Side-chain swaps in a minibinder against a DUF488 domain-containing protein

The target was a DUF488 domain-containing protein.

Target sequence: MSAKVPNTNVRLKRAYETPAADDGARILVDRLWPRAVSKQALALDKWMKDIAPSTGLRRWFEHDPGRWHEFCRRYAAEVQEHQDLLDELRARARKGRITLVFSARDEVHNDAVALRDFILHGLADREDAKVQRK

Starting binder sequence: MNDKLFKEILKEAEKEGKKMLKDFREMDPDISDDEYIKILMLAIQVELIKKKHADELSKKEIDEISKLYDMYWDKREEIVDNKDLEAEEKNQ

Computed backbone of the complex, before any changes:
Amino acid sequence: MSAKVPNTNVRLKRAYETPAADDGARILVDRLWPRAVSKQALALDKWMKDIAPSTGLRRWFEHDPGRWHEFCRRYAAEVQEHQDLLDELRARARKGRITLVFSARDEVHNDAVALRDFILHGLADREDAKVQRK
Amino acid sequence: MNDKLFKEILKEAEKEGKKMLKDFREMDPDISDDEYIKILMLAIQVELIKKKHADELSKKEIDEISKLYDMYWDKREEIVDNKDLEAEEKNQ
């Protein structure tokens, strides 16, 4: 049976941060290769570029915080078309730490942050969830 | 910078460019060879000038080289984005 993914098993790191021994599997989740970073310096286990947002969605979003909730909703729908990739990420994260590698400068509102949330909490809750009101 | 030094830098840039081209084709096989080679060679020429002369370059010269490097990355991203957007339009 599938176990819940521990929050600490899904790390986020910018491509420009030094890899650490405890990063586990390092997976690049950007559509585009990070600028000026060698293959050796990035030390990836996998480039999962097909899990990244579509280029049209990425260009529409441009890290605009006012578009964040709509971006997450649209991106969740795109990831549903790649459920096997999400299932692979969840399976790896149940067994040990994975590190999602990304290049965006905005560390709060980017596709890797959204993808981490999908790994931890699933896609169905995303589509049915109302914005939590406090 | 004299002609001899410049030619030596271009020779080293070409050698390094061939190595990087192999790596980039592994990562992005869909880009056309001609466009990819032109863009990659420009960036490698700029990068090798920076590496060879980093201790001898002024801030202005570093800024000029960085602009050329950014032009390469901008062009590469444009090529990849245009191919992606064309594919996305065909699917919807």
């Amino acid at each position: 049976m599938s176990a819940k993914v521990p929050n600490t098993n899904v790390r986020l790191k910018r491509a420009y941060e030094t890899p650490a021994a405890d990063d586990g599997a390092r997976i690049l989740v950007d559509r585009l290769w990070p600028r000026a970073v060698s293959k050796q310096a990035l030390a990836l286990d996998k480039w999962m570029k097909d899990i990244a947002p579509s280029t049209g969605l990425r260009r529409w979003f441009e890290h605009d915080p006012g578009r964040w909730h709509e971006f997450c909703r649209r991106y969740a729908a795109e990831v549903q078309e790649h459920q096997d990739l999400l299932d692979e990420l969840r399976a790896r994260a149940r067994k040990g730490r994975i590190t999602l590698v990304f290049s965006a400068r905005d560390e709060v509102h980017n596709d890797a942050v959204a993808l981490r949330d999908f790994i931890l909490h699933g896609l169905a809750d995303r589509e049915d969830a109302k914005v939590q009101r406090k | 910078m004299n002609d001899k030094l410049f030619k030596e830098i271009l020779k080293e840039a070409e050698k390094e460019g061939k190595k990087m081209l192999k790596d980039f084709r592994e990562m992005d096989p869909d880009i056309s060879d001609d466009e990819y080679i032109k863009i990659l060679m420009l960036a490698i020429q700029v990068e090798l000038i920076k590496k060879k002369h980093a201790d001898e370059l002024s801030k202005k010269e570093i800024d000029e080289i960085s602009k050329l490097y950014d032009m390469y990355w901008d062009k590469r991203e444009e090529i990849v984005d245009n191919k992606d957007l064309e594919a996305e339009e065909k699917n919807q």

All structures and binding outcomes described here were predicted by computer, and none was measured.

The first mutant made the swap W73D in the starting binder, which served as the reference (the best design so far). Binder Trp73, in the third helix, had rested against target Arg35. With the swap, the design ended up a far weaker predicted binder. No reliable bound structure emerged, suggesting that a short carboxylate could not replace a broad ring against the arginine, despite its complementary charge.

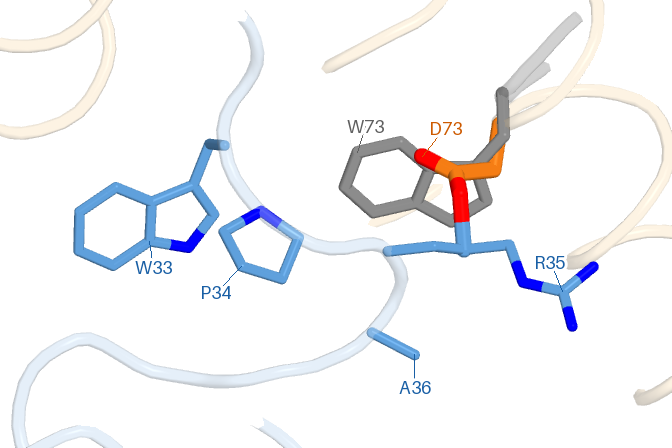
W73D, with the old side chain in gray, the new one in orange, and target Trp33, Pro34, Arg35 and Ala36 in blue. The close-ups each come from a single predicted structure, whose polar contacts are dashed; the text follows the consensus of the predictions, so the two can differ.

D74N/R76K changed two more residues of that helix: Asp74 had formed a salt bridge with target Arg35, and Arg76 had grazed target Trp33. The pair seemed to diminish predicted affinity sharply. The binder could not be placed with confidence, perhaps because neutral asparagine cannot form the bridge, although neither swap was tested alone.

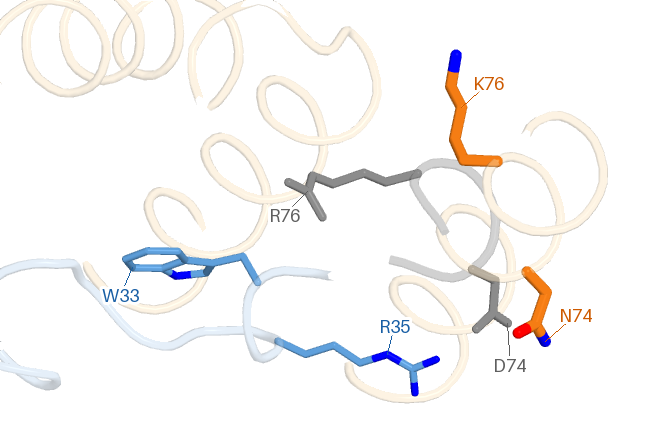
D74N/R76K beside target Trp33 and Arg35.

D70T/E88Q replaced two acids on the third helix. Binder Asp70 had paired with target Arg35, while Glu88 had lain against target Ser54 and Thr55 and hydrogen-bonded to the backbone of Thr55 and Gly56. Against the target, this mutant was predicted to perform far worse than the reference. Its bound position was uncertain, and either lost charge could have been responsible.

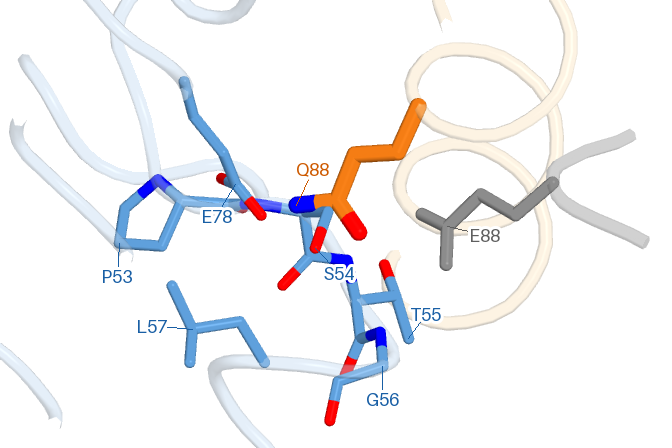
E88Q overlaid on the reference pose, near target Ser54, Thr55 and Gly56.

In R76Y/D81E, the old binder residues were Arg76, at the edge of target Trp33, and Asp81, which had touched target Thr55 and bridged to Arg58 and Arg59. With both engineered in, the target was predicted to find the binder a tighter partner, and this mutant became the reference. Binder Tyr76 and Glu81 both reached target Leu32, and Glu81 kept the earlier contacts while also packing against Arg59. A ring and a longer acid probably covered more nonpolar surface without sacrificing charge pairing, though their contributions were not separated.

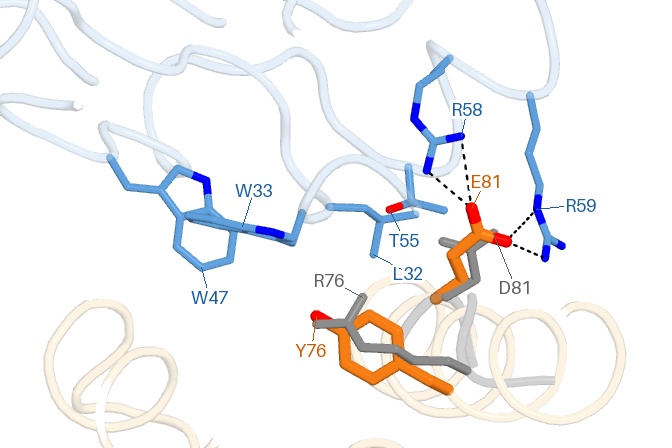
R76Y/D81E among target Leu32, Trp33, Thr55, Arg58 and Arg59.

W73S/E88L altered binder Trp73, now lying against target Trp33 and Arg35, and Glu88, still bonded to the target backbone at Thr55 and Gly56. In silico, affinity declined steeply relative to the reference. There was no dependable complex to inspect, but serine offers little packing surface and a leucine side chain cannot accept hydrogen bonds.

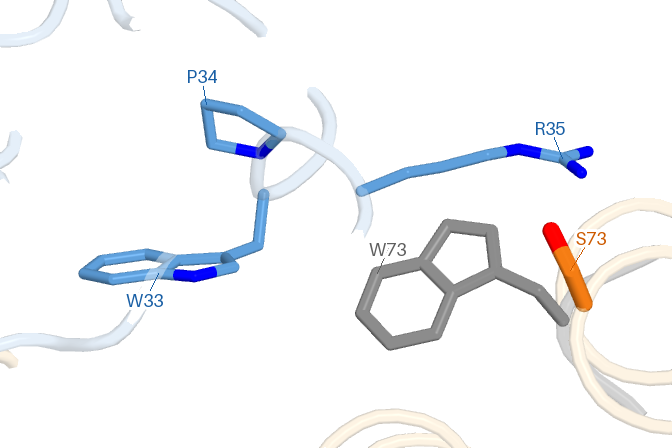
W73S overlaid on the reference pose, with target Trp33, Pro34 and Arg35.

L85D put an acid late in the third helix, where binder Leu85 had contacted target Thr55 and Arg59. Following the swap, the modelled complex showed impaired binding. Asp85 gained a salt bridge to target Arg59, but binder Glu81 lost its packing against target Leu32, as did Glu88 against Ser54 and Thr55. The extra charge pair apparently did not repay the lost packing.

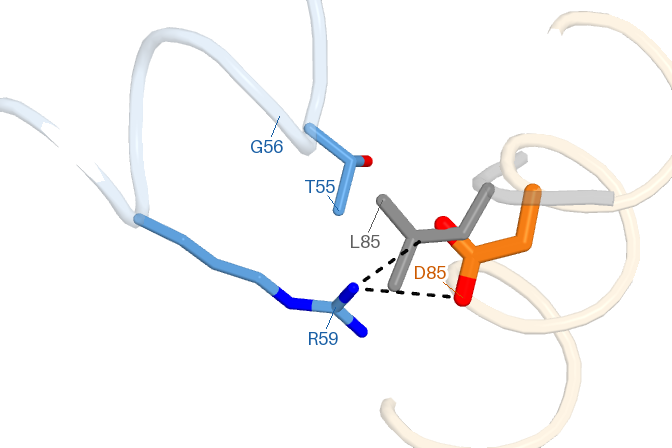
L85D next to target Thr55, Gly56 and Arg59.

F24M fell in the binder's first helix, where Phe24 had leaned on target Trp33. With methionine swapped in, predicted binding ended up much like that of the reference, which was retained. Met24 still met Trp33, and binder Met27 and Ile31 picked up target Lys46 and Trp47, respectively. A flexible hydrophobic chain seemed an adequate substitute for the ring.

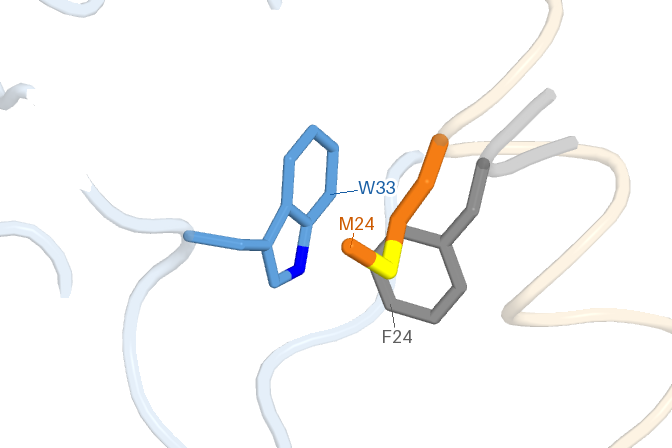
F24M beside target Trp33.

W73Y exchanged the binder ring that had lain against target Trp33 and Arg35. It seemed to enhance predicted affinity and was carried forward. Tyr73 kept the Arg35 packing and hydrogen-bonded to the backbone of Trp33, while binder Ile31 and Leu48 gained contacts with target Trp47 and Ser38. Tyrosine probably suited the site by keeping the aromatic face that aspartate and serine lacked while adding a well-placed hydroxyl.

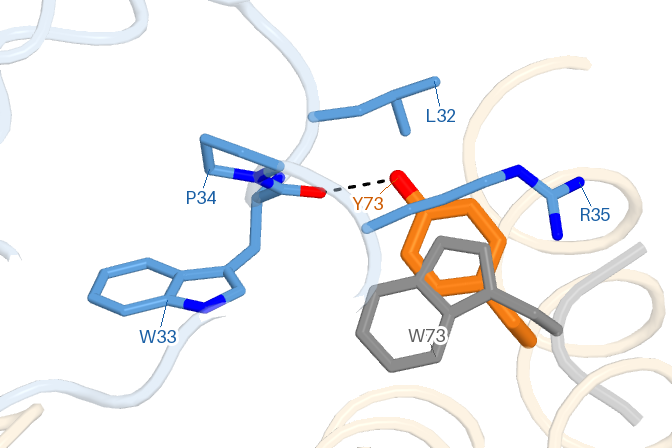
W73Y with target Leu32, Trp33, Pro34 and Arg35.

E77L/E88G replaced binder Glu77, which had touched target Leu32 and bridged to Arg35, together with the backbone-binding Glu88. Against the target, the mutant performed far worse than the reference in the prediction. Leu77 kept only the Leu32 contact, and Gly88 made no lasting contact. The loss at position 88 may have mattered, since the exposed backbone amides at the start of a helix, as at target Thr55 and Gly56, suit a carboxylate.

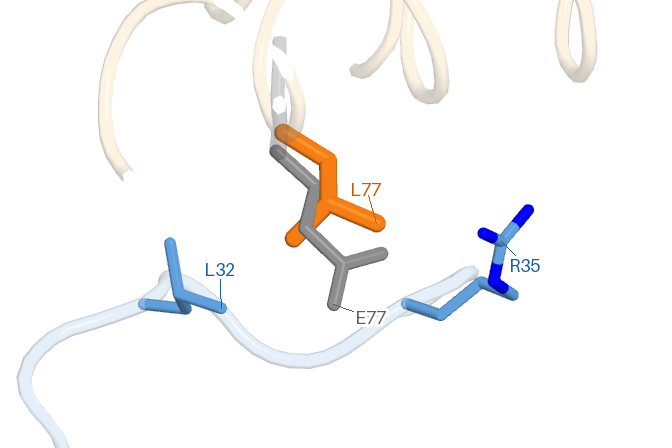
E77L near target Leu32 and Arg35.

I44F/E88L combined another swap of binder Glu88 with one in the second helix, where Ile44 had packed against target Trp33. With these built in, the target was expected to find the binder a much looser partner. Phe44 only skimmed target Trp33 and Val37, and Leu88 held nothing steadily. Two separate patches appeared to have weakened at once.

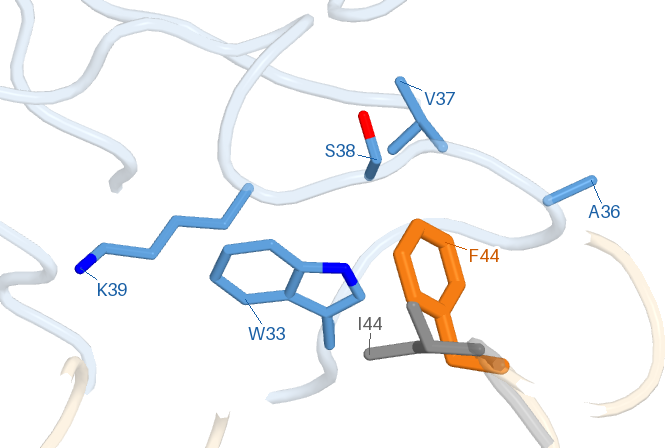
I44F near target Trp33, Ala36, Val37 and Ser38.

L40F/Y76F changed binder Leu40, which had sat against target Trp33 and Trp47, and Tyr76, which had contacted target Leu32 and Trp33 and hydrogen-bonded to the latter's backbone. Computed affinity declined relative to the reference. Phe40 kept only Trp33, and Phe76 merely brushed Leu32. The missing hydroxyl, a poorer fit at position 40, or both could explain the decline.

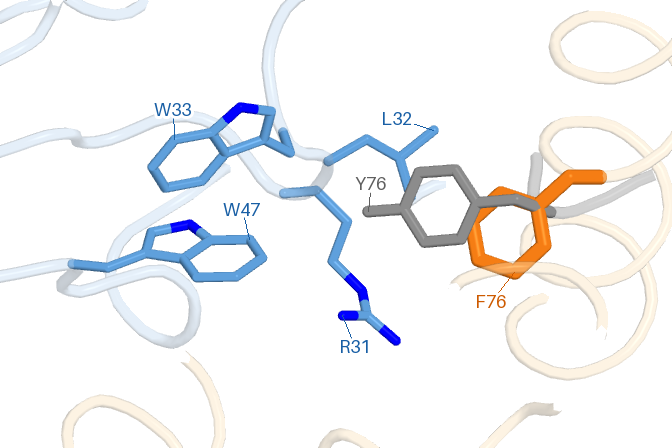
Y76F with target Arg31, Leu32, Trp33 and Trp47.

K51M/E77V removed binder Lys51, then in marginal contact with target Ala36, and Glu77, the partner of target Leu32 and Arg35. Following these swaps, the complex showed essentially unchanged predicted binding, and neither was kept. Met51 had no stable contact, Val77 stayed on Leu32, and binder Tyr73 gained target Pro34. The salt bridge from position 77 thus looked dispensable, at least in this combination.

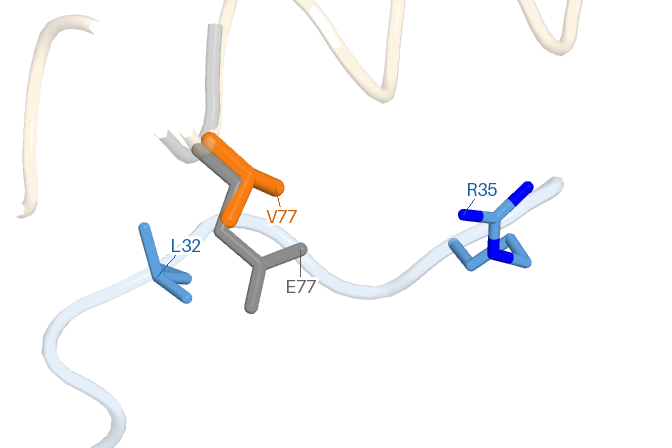
E77V near target Leu32 and Arg35.

L42Q/Q45A changed two residues of the binder's second helix, neither of which had touched the target consistently. With the pair swapped in, the design ended up a stronger predicted binder and became the reference. The new residues made no steady contact either, and binder Ile31 and Leu48 let go of target Trp47 and Ser38. The contacts did not explain the gain.

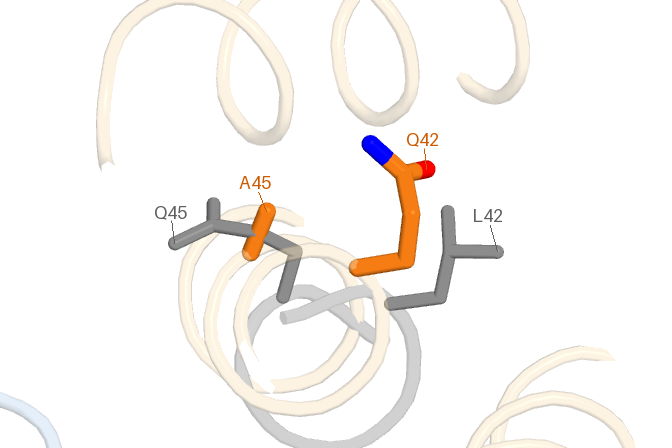
L42Q/Q45A, with no target residue close enough to be drawn.

V46K/Y69I involved binder Val46, which had no regular target partner, and Tyr69, which had packed against target Ala36 and hydrogen-bonded to its backbone. The pair seemed to diminish modelled affinity greatly. Ile69 lost hold of Ala36, which binder Lys46 and Gln42 contacted instead, and binder Leu40 and Ile44 came off target Trp33. This suggested that the second helix had shifted on the target.

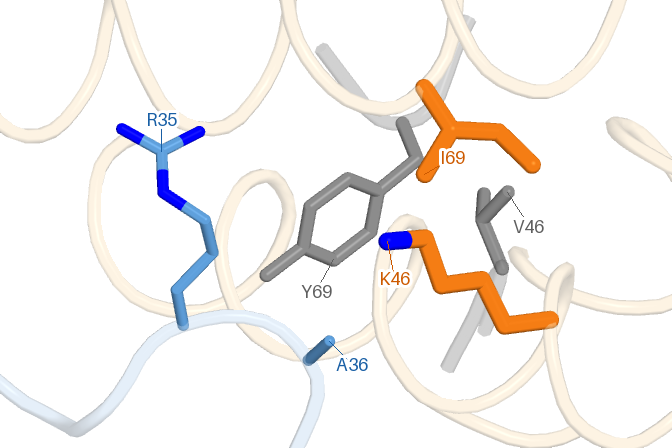
V46K/Y69I beside target Arg35 and Ala36.

Y69I alone isolated the swap of the binder tyrosine that had held target Ala36. Against the target, it was predicted to perform far worse than the reference. Ile69 again made no lasting contact, and binder Leu40 and Ile44 again lost their tryptophan packing. Tyr69 probably helped seat the wider interface, with a reach and a hydroxyl that isoleucine lacks.

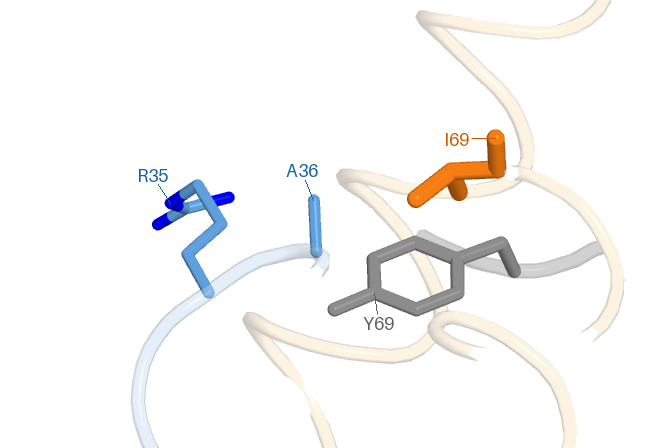
Y69I beside target Arg35 and Ala36.

D23E/V46K altered binder Asp23, which had grazed target Lys39, and the noncontacting Val46. Once these were engineered in, the target was predicted to find the binder a far looser partner. Glu23 still only grazed Lys39 and Lys46 found no steady partner, but binder Leu40 lost target Trp47, and binder Lys51 lost a hydrogen bond it had by then formed to the target's Ala36 backbone. The harm seemed indirect, and the contacts did not show which swap caused it.

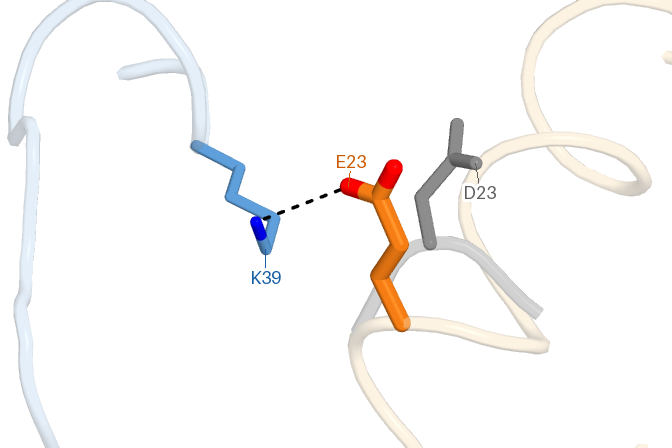
D23E near target Lys39.

D55P/Y69I paired a swap at binder Asp55, a second-helix residue without stable target contact, with replacement of Tyr69, the partner of target Ala36. In silico, affinity fell below that of the reference. Pro55 made no steady contact, Ile69 only brushed Ala36, and binder Leu40 and Ile44 again lost their packing. New contacts from binder Phe24 and Asp28 to target Trp47 may explain why the drop was smaller than with Y69I alone.

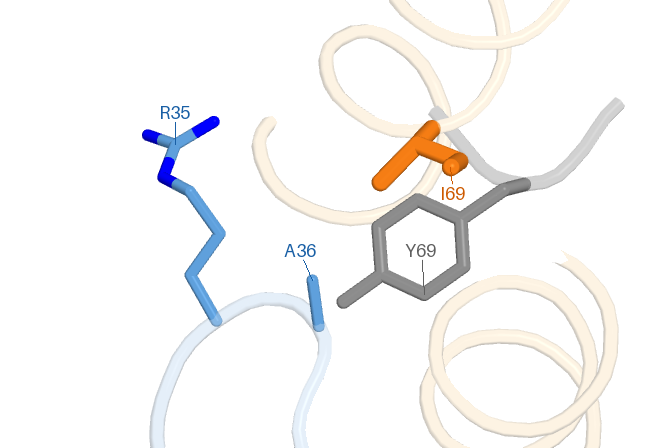
Y69I in the D55P/Y69I mutant, with target Arg35 and Ala36.

I44V shortened binder Ile44, which had rested on target Trp33, by one carbon. Following the swap, the complex showed impaired binding in the model. Val44 made only glancing contact with target Trp33, Val37 and Ser38. Since the larger phenylalanine had also packed poorly, the site probably favored isoleucine's particular shape.

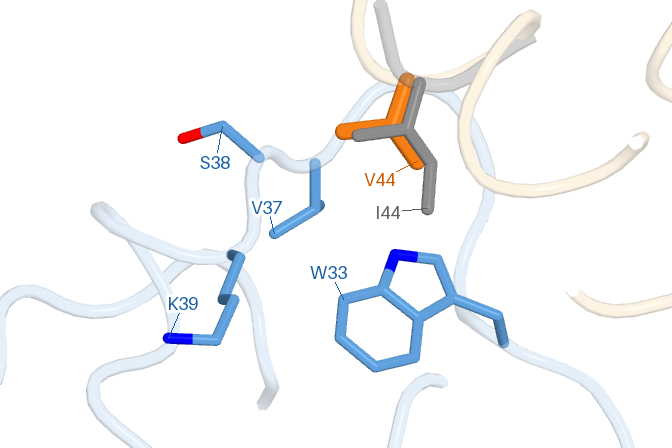
I44V near target Trp33, Val37, Ser38 and Lys39.

F24L/E88D changed binder Phe24, then against target Trp33 and Lys39, and Glu88, bonded to the target backbone at Thr55 and Gly56. With both swapped in, the design ended up a much weaker predicted binder. Leu24 had no persistent contact, Asp88 scarcely reached target Ser54 and Gly56, and binder Asp28 lost its salt bridge to target Lys49. Both replacements may simply have been too short.

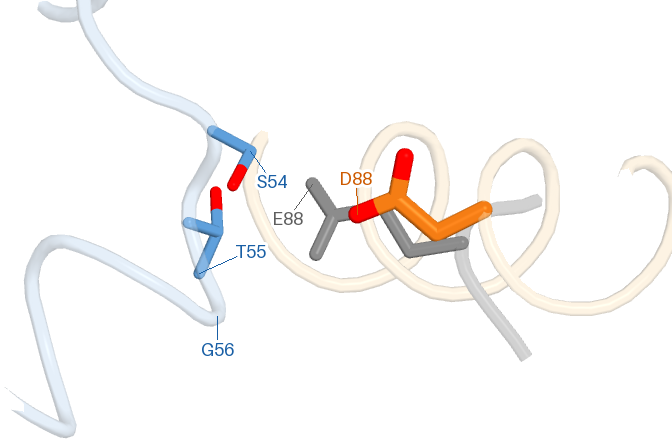
E88D near target Ser54, Thr55 and Gly56.

The best design overall carried L42Q/Q45A/W73Y/R76Y/D81E and was predicted to bind far better than the starting binder, with a confidently modelled interface.

Final binder sequence: MNDKLFKEILKEAEKEGKKMLKDFREMDPDISDDEYIKILMQAIAVELIKKKHADELSKKEIDEISKLYDMYYDKYEEIVENKDLEAEEKNQ

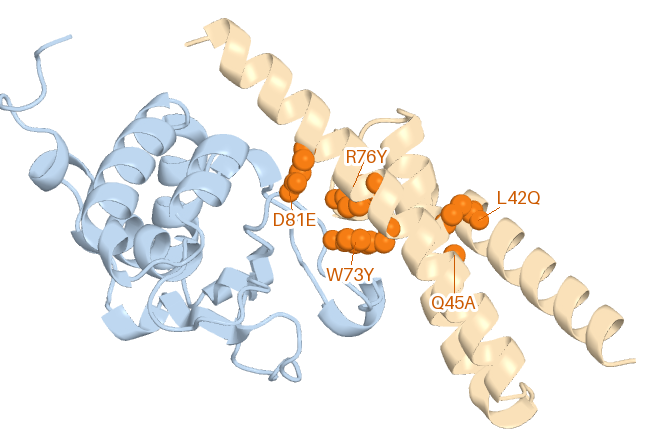
The whole final complex, with the target in pale blue, the binder in pale orange, and side chains that differ from the start as orange spheres.

The predictions favored tyrosines at binder positions 69, 73 and 76, each packing against the target loop from Leu32 to Ala36 and hydrogen-bonding to its backbone. They also favored close-fitting hydrophobic side chains around target Trp33 and Trp47, namely binder Leu40, Ile44, and phenylalanine or methionine at 24. Binder Asp74, Glu81 and Asp84 supplied acids for the target's arginines, while Leu85 covered target Thr55 and Glu88 reached the backbone there. Binder Gln42 and Ala45 were favored as a pair for no visible reason, and position 77 tolerated valine alongside K51M.

The predictions argued against small or nonaromatic residues at binder positions 69 and 73, resizing Ile44, and trading the packing of Leu85 for a charge pair. Every mutant that replaced binder Glu88 or introduced Lys46 was also predicted to bind far worse, although those swaps were never tested alone.